The binder covers a mostly helical surface, where nonpolar side chains lie among charged ones, along with neighbouring loops. The target is protein MRP-126-like from Gouania willdenowi, and the binder is a nanobody. All structures and binding effects here are inferred by computation, not observed.

Target sequence: MSELMTALETVMKVYDEYAAKDEQTGTLTKTEAKQLMQEQLSERFEGTEDEGKVDQIFEEFDCDSNGEINFGEFGWLVCSILHAIHKKCPA

Starting nanobody: EVQLVESGGGLVQAGGSLGLSCSASGLRFLTNIMGWYRQAPGKQREFVARIYILFQTDYADTVKGRFTISRDNAKNTVYLQMNSLKPEDTAVYYCSSEDFLGNEYWGQGTLVTVSS

Predicted complex (target, then binder):
């Protein structure tokens, strides 16, 4: 399996693992999303793992009627982070 | 649909401070890279500061240590705090936004004049 395919599967696995924590099917609660961000992305936040910064990221996300984040919205976040990393560290 | 509106420009004496703000609408502010550029009379537009979605920042060498960019995602607003201003900082300051698809948006600019 290629490195790119491994990375894509890892993104999917991380989402599914966090979305499954409370026996809820297939989507992230706000709490699960905060845990994901704190545990997987915390080293990328400038200056701190501030809870307020994590909350700001989710204020504009399109959640379902239960306040949950589907895989598509997670994908939007992943692409936005990739774009920021690529722009800050150009080839 | 997309609007970036700068405010806070004006006349200030050298050594003084000035705060700029930029209100955004019609875009997904929280996932966009926000920035400030400036253009002095007769010169090319130049980069000043940039803030990324995880709050990391970049500054032009000429403003590092004097200017601070910040963002408030709840208000869809990006700020530029300018301290220790010099006559060389005189320019029209433009707010910018960039999404991951590469779309770029620009404000109309706000004039900052620093007198000696």
């Amino acid at each position: 399996m290629s490195e790119l395919m491994t990375a894509l599967e890892t993104v999917m696995k991380v989402y599914d693992e966090y979305a499954a924590k409370d026996e809820q099917t297939g989507t992230l609660t706000k709490t699960e999303a905060k845990q994901l961000m704190q545990e997987q992305l915390s080293e990328r936040f400038e200056g701190t793992e501030d809870e307020g910064k994590v909350d700001q990221i989710f204020e504009e996300f399109d959640c379902d009627s239960n306040g949950e984040i589907n895989f598509g919205e997670f994908g939007w976040l992943v692409c936005s982070i990739l774009h920021a990393i690529h722009k800050k560290c150009p080839a | 649909e997309v609007q970036l509106v700068e405010s806070g420009g004006g006349l200030v004496q050298a050594g003084g401070s000035l705060g700029l703000s930029c209100s955004a609408s019609g875009l997904r502010f929280l996932t966009n890279i926000m920035g400030w550029y400036r253009q002095a009379p007769g010169k090319q537009r130049e980069f000043v500061a940039r803030i990324y979605i995880l709050f990391q920042t970049d500054y032009a060498d000429t403003v590092k240590g004097r200017f601070t960019i910040s963002r408030d995602n709840a208000k869809n607003t990006v700020y530029l705090q300018m301290n220790s201003l010099k006559p060389e900082d005189t320019a029209v300051y433009y707010c910018s936004s960039e999404d991951f698809l590469g779309n770029e948006y620009w404000g109309q600019g706000t004039l900052v004049t620093v007198s000696s």

Numbering runs sequentially along each chain rather than by an antibody scheme. Every change is made in the binder, and each round is compared with the current lead, initially the starting nanobody.

## Round 1: Positions 53 and 54

In the binder's CDR2, I53 packs against target S80 and I81, and L54 against target R44 and F45. How do I53Y and L54I fare?

Result: A predicted loss, with no reliable pose. Tyrosine's bulk or isoleucine's branching near the backbone may fit poorly.

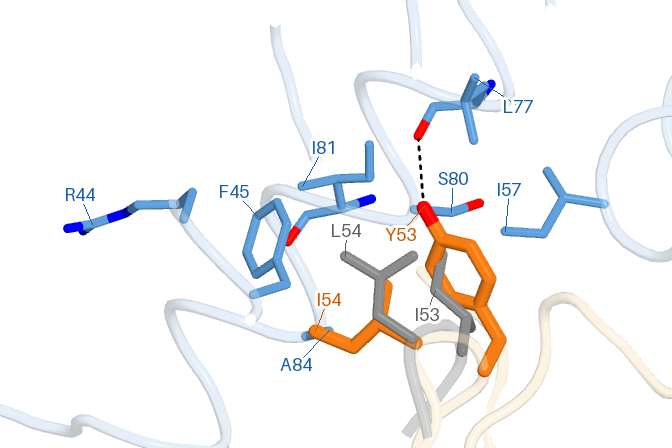
I53Y and L54I near target R44, F45, S80 and I81, with old side chains gray, new ones orange and target residues blue. Only one of the repeated predictions is pictured each time, with dashes for its possible hydrogen bonds; the text follows the consensus of the predictions, so the two can differ.

## Round 2: Positions 31, 52 and 55

CDR1's T31 hydrogen-bonds to target W76 and touches S80. In CDR2, Y52 lies against target A84, K87 and K88, and F55 against target K53. What do T31P, Y52N and F55W do?

Result: A predicted gain, and all three enter the current lead. P31 meets target E60, F61 and W76, N52 keeps only A84, and W55 spans K53, Q56 and I57. Binder R28 switches its salt bridge from target E73 to E60. Broader packing by proline and tryptophan may help, though no change is isolated.

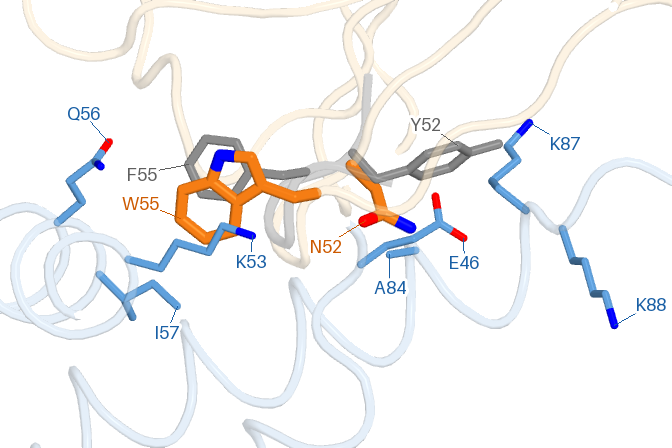
F55W and Y52N near target K53, Q56, I57, A84 and K87.

## Round 3: Positions 29 and 33

In CDR1, F29 only grazes target E60, while I33 rests on target H83, A84 and K87. What follows from F29L and I33Y?

Result: The predicted loss is large, and no dependable pose emerges. Tyrosine may crowd the target helix, though F29L could also disturb the binder's loop.

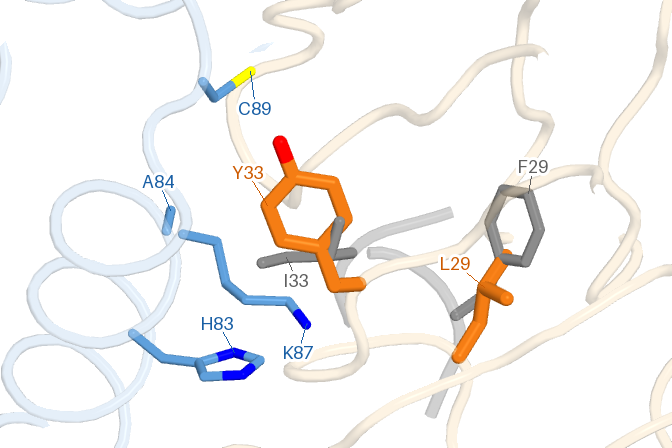
I33Y and F29L, with target H83, A84 and K87.

## Round 4: Positions 54 and 100

Binder L54 now contacts target F45 and I81 and shares a backbone hydrogen bond with E46. CDR3's F100 covers target W76, C79 and H83. How does the design take L54S and F100D?

Result: A large predicted loss, with the binder's placement uncertain. Both changes replace sizeable nonpolar groups with small polar ones, probably giving up hydrophobic packing.

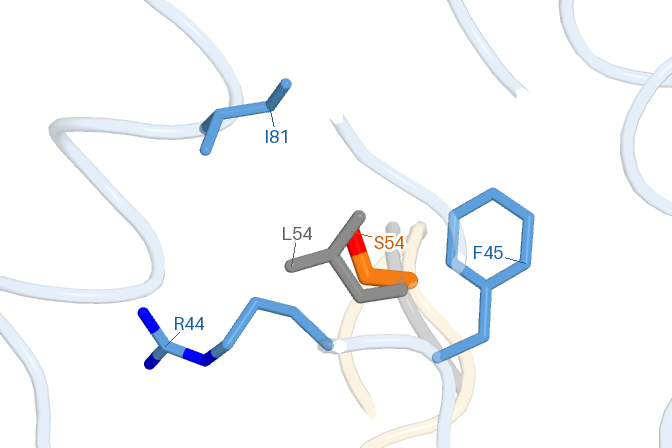
L54S, laid onto the earlier design's pose, near target R44, F45 and I81.

## Round 5: Positions 29 and 58

Binder F29 brushes target E60, and CDR2's D58 is marginally in contact with target C89. What comes of F29I and D58N?

Result: The pair brings a predicted gain and joins the current lead. I29 has no stable target contact, and N58 still just grazes C89. Binder R28 trades a hydrogen bond to target E60's backbone for packing against that residue. The contacts do not explain the gain.

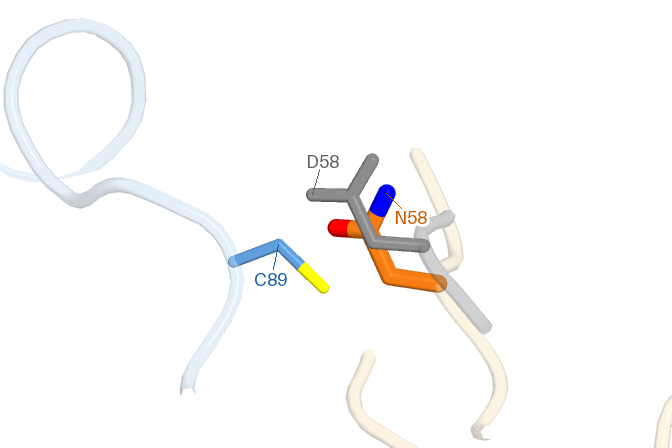
D58N beside target C89.

## Round 6: Positions 31, 33 and 99

Binder P31 sits against target E60, F61 and W76, and I33 against target H83 and K87. CDR3's D99 has a backbone hydrogen bond to target H83. What happens with P31A, I33F and D99E?

Result: A large predicted loss, without a trustworthy pose. Alanine offers less surface and rigidity than proline, and this is another losing variant with an aromatic ring at 33, but the cause remains open.

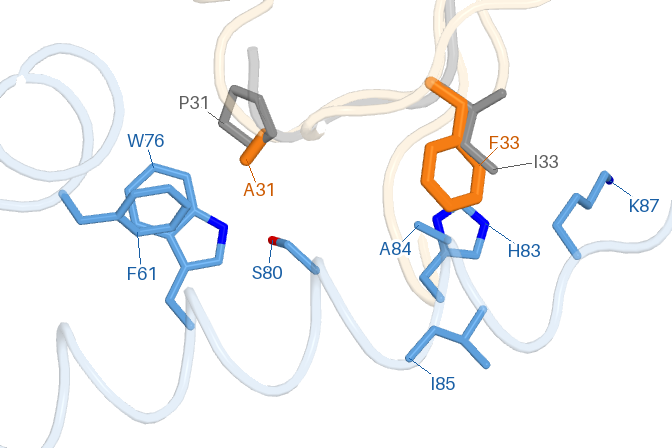
P31A and I33F, laid onto the earlier design's pose, near target F61, W76, H83 and K87.

## Round 7: Positions 54, 56 and 100

Binder L54 touches target F45 and I81, and F100 touches target W76, C79 and H83. The binder's Q56, in CDR2, hydrogen-bonds to target R44's backbone and touches E46. Where do L54D, Q56M and F100Y lead?

Result: To a predicted loss. D54 forms a salt bridge with target R44 but leaves I81, M56 finds no steady partner, and binder T57 loses its backbone bond to target E46. Y100 keeps the old contacts, so the CDR2 changes seem the likelier cause.

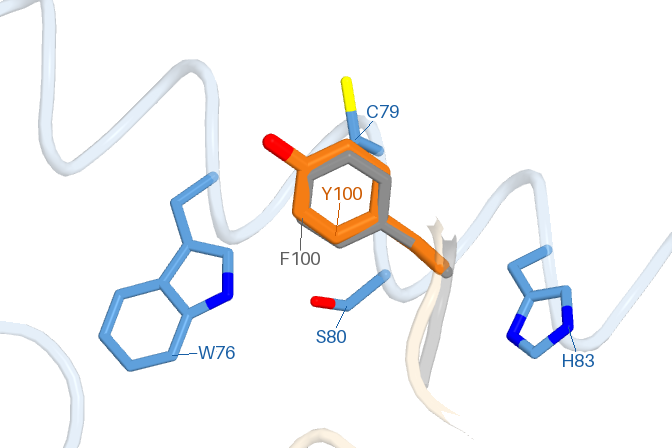
F100Y against target W76, C79, S80 and H83.

## Round 8: Positions 33, 98 and 100

Binder I33 contacts target H83 and K87, and F100 spans target W76, C79 and H83. CDR3's E98 hydrogen-bonds to target H83 and forms a salt bridge with K87. What is the effect of I33P, E98H and F100R?

Result: Together they give a large predicted loss. P33 retains only target H83, and R100 only W76. H98 still bonds to H83, but the salt bridge is gone. Thinner packing and lost charge pairing probably both matter.

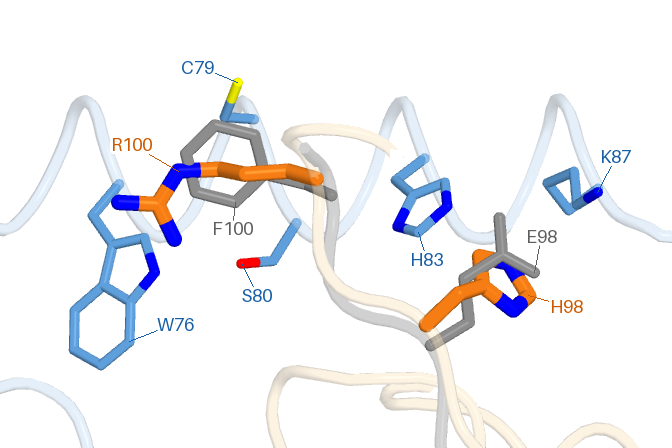
F100R and E98H near target W76, C79, H83 and K87.

## Round 9: Positions 31 and 53

Binder P31 lies on target E60, F61 and W76, and I53 on target F61, S80 and I81. How do P31I and I53L compare?

Result: A predicted loss, although both new residues keep the same partners. The contacts offer no explanation, but side-chain shape or proline's stiffness could be involved.

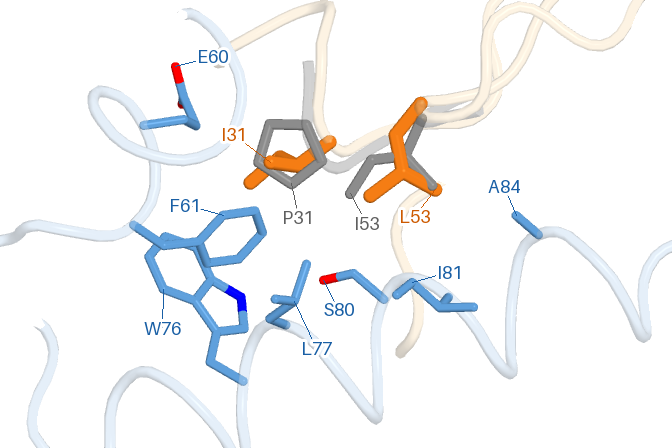
I53L and P31I near target E60, F61, W76, S80 and I81.

## Round 10: Positions 28 and 53

CDR1's R28 forms a salt bridge with target E60, while binder I53 contacts target F61, S80 and I81. What do R28T and I53V bring?

Result: They bring a predicted loss. T28 hydrogen-bonds to target E60 but cannot pair with its charge. V53 keeps the same neighbours with one carbon fewer, possibly filling the space less well.

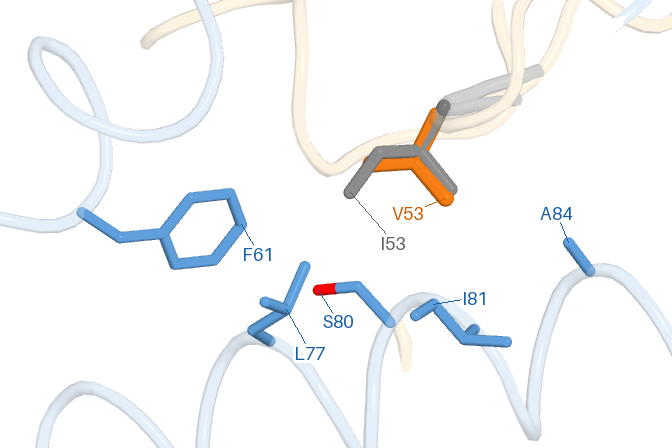
I53V among target F61, L77, S80 and I81.

## Round 11: Positions 50, 54 and 98

CDR2's R50 hydrogen-bonds to the backbone of target K87 and K88 and touches P90. Binder L54 meets target F45 and I81, and E98 engages target H83 and K87. How do R50K, L54F and E98Y perform?

Result: A large loss is predicted. K50 keeps only the bond to target K87, and Y98 merely rests on H83. F54 adds target R44, while binder I53 loses S80 and I81. The larger ring may displace its neighbour, compounding the lost polar contacts.

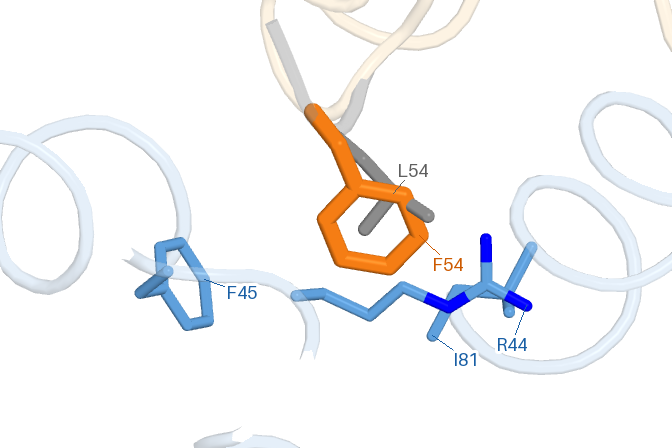
L54F near target R44, F45 and I81.

## Round 12: Positions 31 and 53

Binder P31 touches target E60, F61 and W76, and I53 shares F61 while reaching S80 and I81. What about P31T with I53L?

Result: Here the predicted loss is large. T31 touches only target F61 and S80, and L53 loses F61. This variant differs from round 9's only at 31, so alongside L53, threonine appears worse than isoleucine, perhaps because its hydroxyl suits the aromatic patch less well.

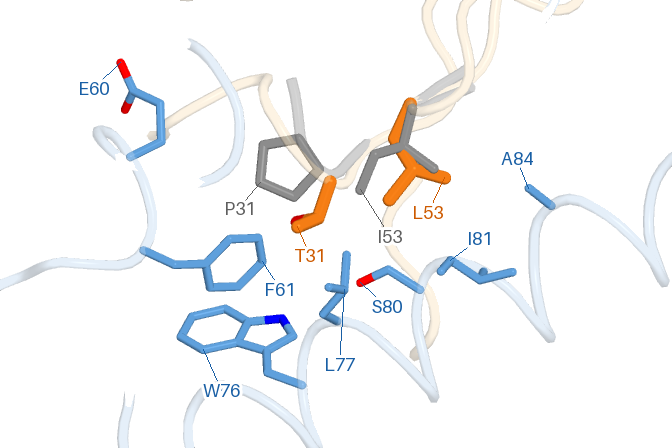
I53L and P31T near target E60, F61, W76, S80 and I81.

## Round 13: Positions 31, 50 and 100

Binder P31 contacts target E60, F61 and W76, R50 bonds to the backbone of target K87 and K88, and F100 covers target W76, C79 and H83. What results from P31H, R50Y and F100L?

Result: A predicted loss. H31 keeps proline's partners, but Y50 scarcely reaches target K87 and L100 loses W76. Arginine's hydrogen bonds and phenylalanine's broad ring are plausibly both missed.

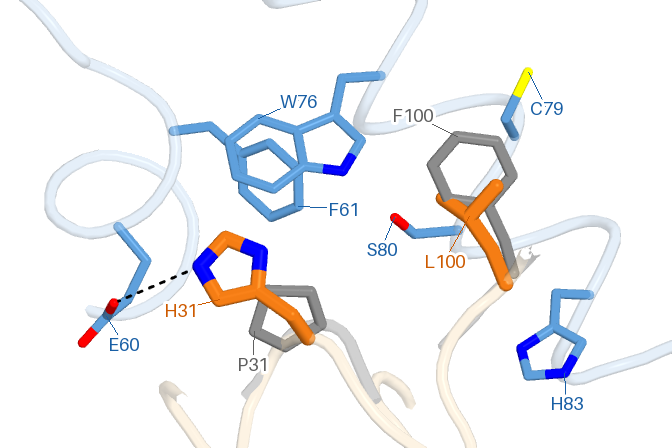
P31H and F100L near target E60, F61, W76, C79 and H83.

## Round 14: Positions 31, 53 and 54

Binder P31, I53 and L54 together cover target F45, E60, F61, W76, S80 and I81. How does the interface respond to P31A, I53F and L54Y?

Result: With a large predicted loss and no reliable pose. Adjacent aromatic rings may overfill the space around target I81, though P31A could contribute.

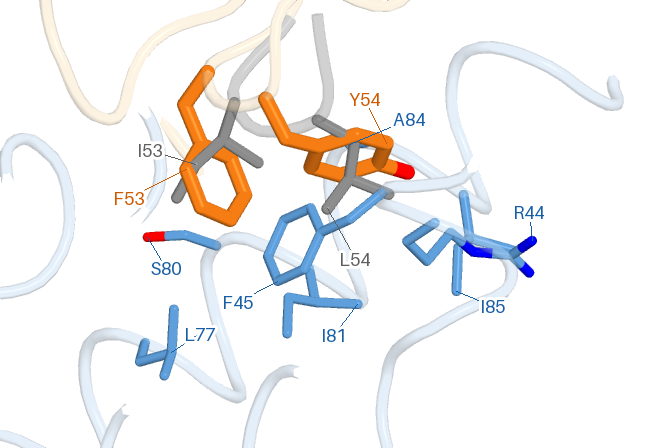
I53F and L54Y near target R44, F45, S80 and I81.

## Round 15: Positions 31, 52 and 55

Binder P31 meets target E60, F61 and W76, N52 touches target A84, and W55 lies along target K53, Q56 and I57. What do P31T, N52Y and W55F do?

Result: Reversing round 2 gives a large predicted loss and leaves the pose uncertain. This supports P31, N52 and W55 as a set, without ranking them.

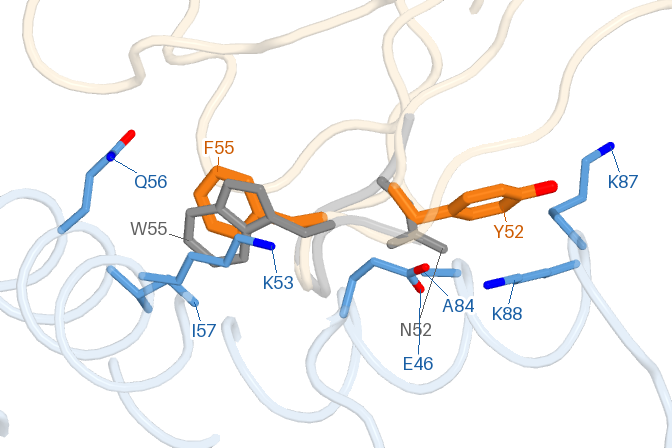
W55F and N52Y near target K53, Q56, I57, A84 and K87.

## Round 16: Positions 28, 57 and 99

Binder R28 pairs with target E60, CDR2's T57 hydrogen-bonds to target E46, and D99's backbone bonds to target H83. How do R28H, T57I and D99A fare?

Result: The outcome is a predicted loss. H28 hydrogen-bonds to target E60 without a salt bridge, I57 of the binder has no steady contact, and A99 hardly touches H83. Binder E98 also loses its bond to H83, so weakened polar anchoring is a likely reason.

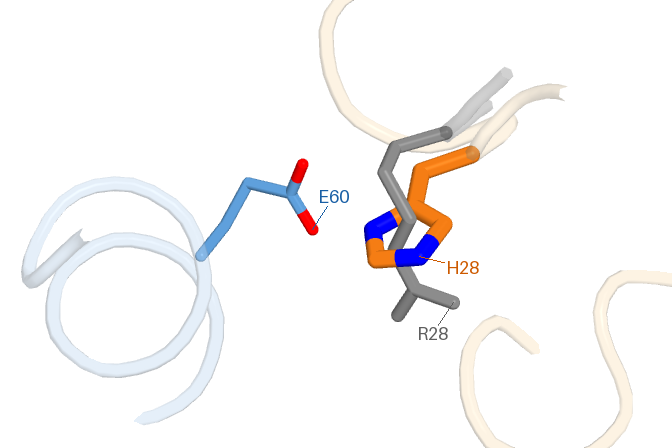
R28H beside target E60.

## The final design

The best design is round 5's, carrying F29I, T31P, Y52N, F55W and D58N. It shows a large predicted gain over the start, with moderate confidence in the modelled interface.

Final nanobody: EVQLVESGGGLVQAGGSLGLSCSASGLRILPNIMGWYRQAPGKQREFVARINILWQTNYADTVKGRFTISRDNAKNTVYLQMNSLKPEDTAVYYCSSEDFLGNEYWGQGTLVTVSS

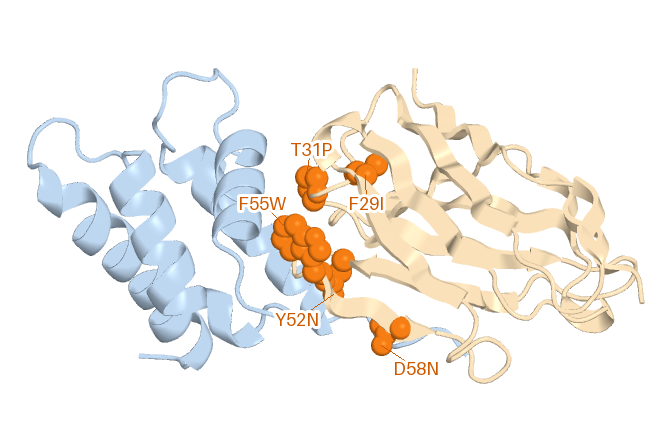
The whole final complex, with the target pale blue, the binder pale orange and side chains that differ from the start as orange spheres.

## What this target wants

Because changes came in groups, these preferences are inferences. The predictions favor close nonpolar packing on the helices: binder P31 on target F61 and W76, I53 on F61, S80 and I81, L54 between F45 and I81, and I33 on H83 and K87. Broad rings suit binder position 55, where tryptophan covers target K53, Q56 and I57, and position 100, where phenylalanine covers W76, C79 and H83. Binder L30 and the small N52 add packing.

Around that core, the predictions favor matched polar partners: binder R28 for target E60, E98 for H83 and K87, R50 for the backbone of K87 and K88, and binder Q56 and T57 for the loop region at target R44 and E46.

They disfavor variants with aromatic rings at binder positions 33, 53 or 54, charged residues at 54 or 100, or replacements that drop the salt bridges. Even similar nonpolar residues at 31 and 53 come with predicted losses, so shape appears to matter as well as chemistry.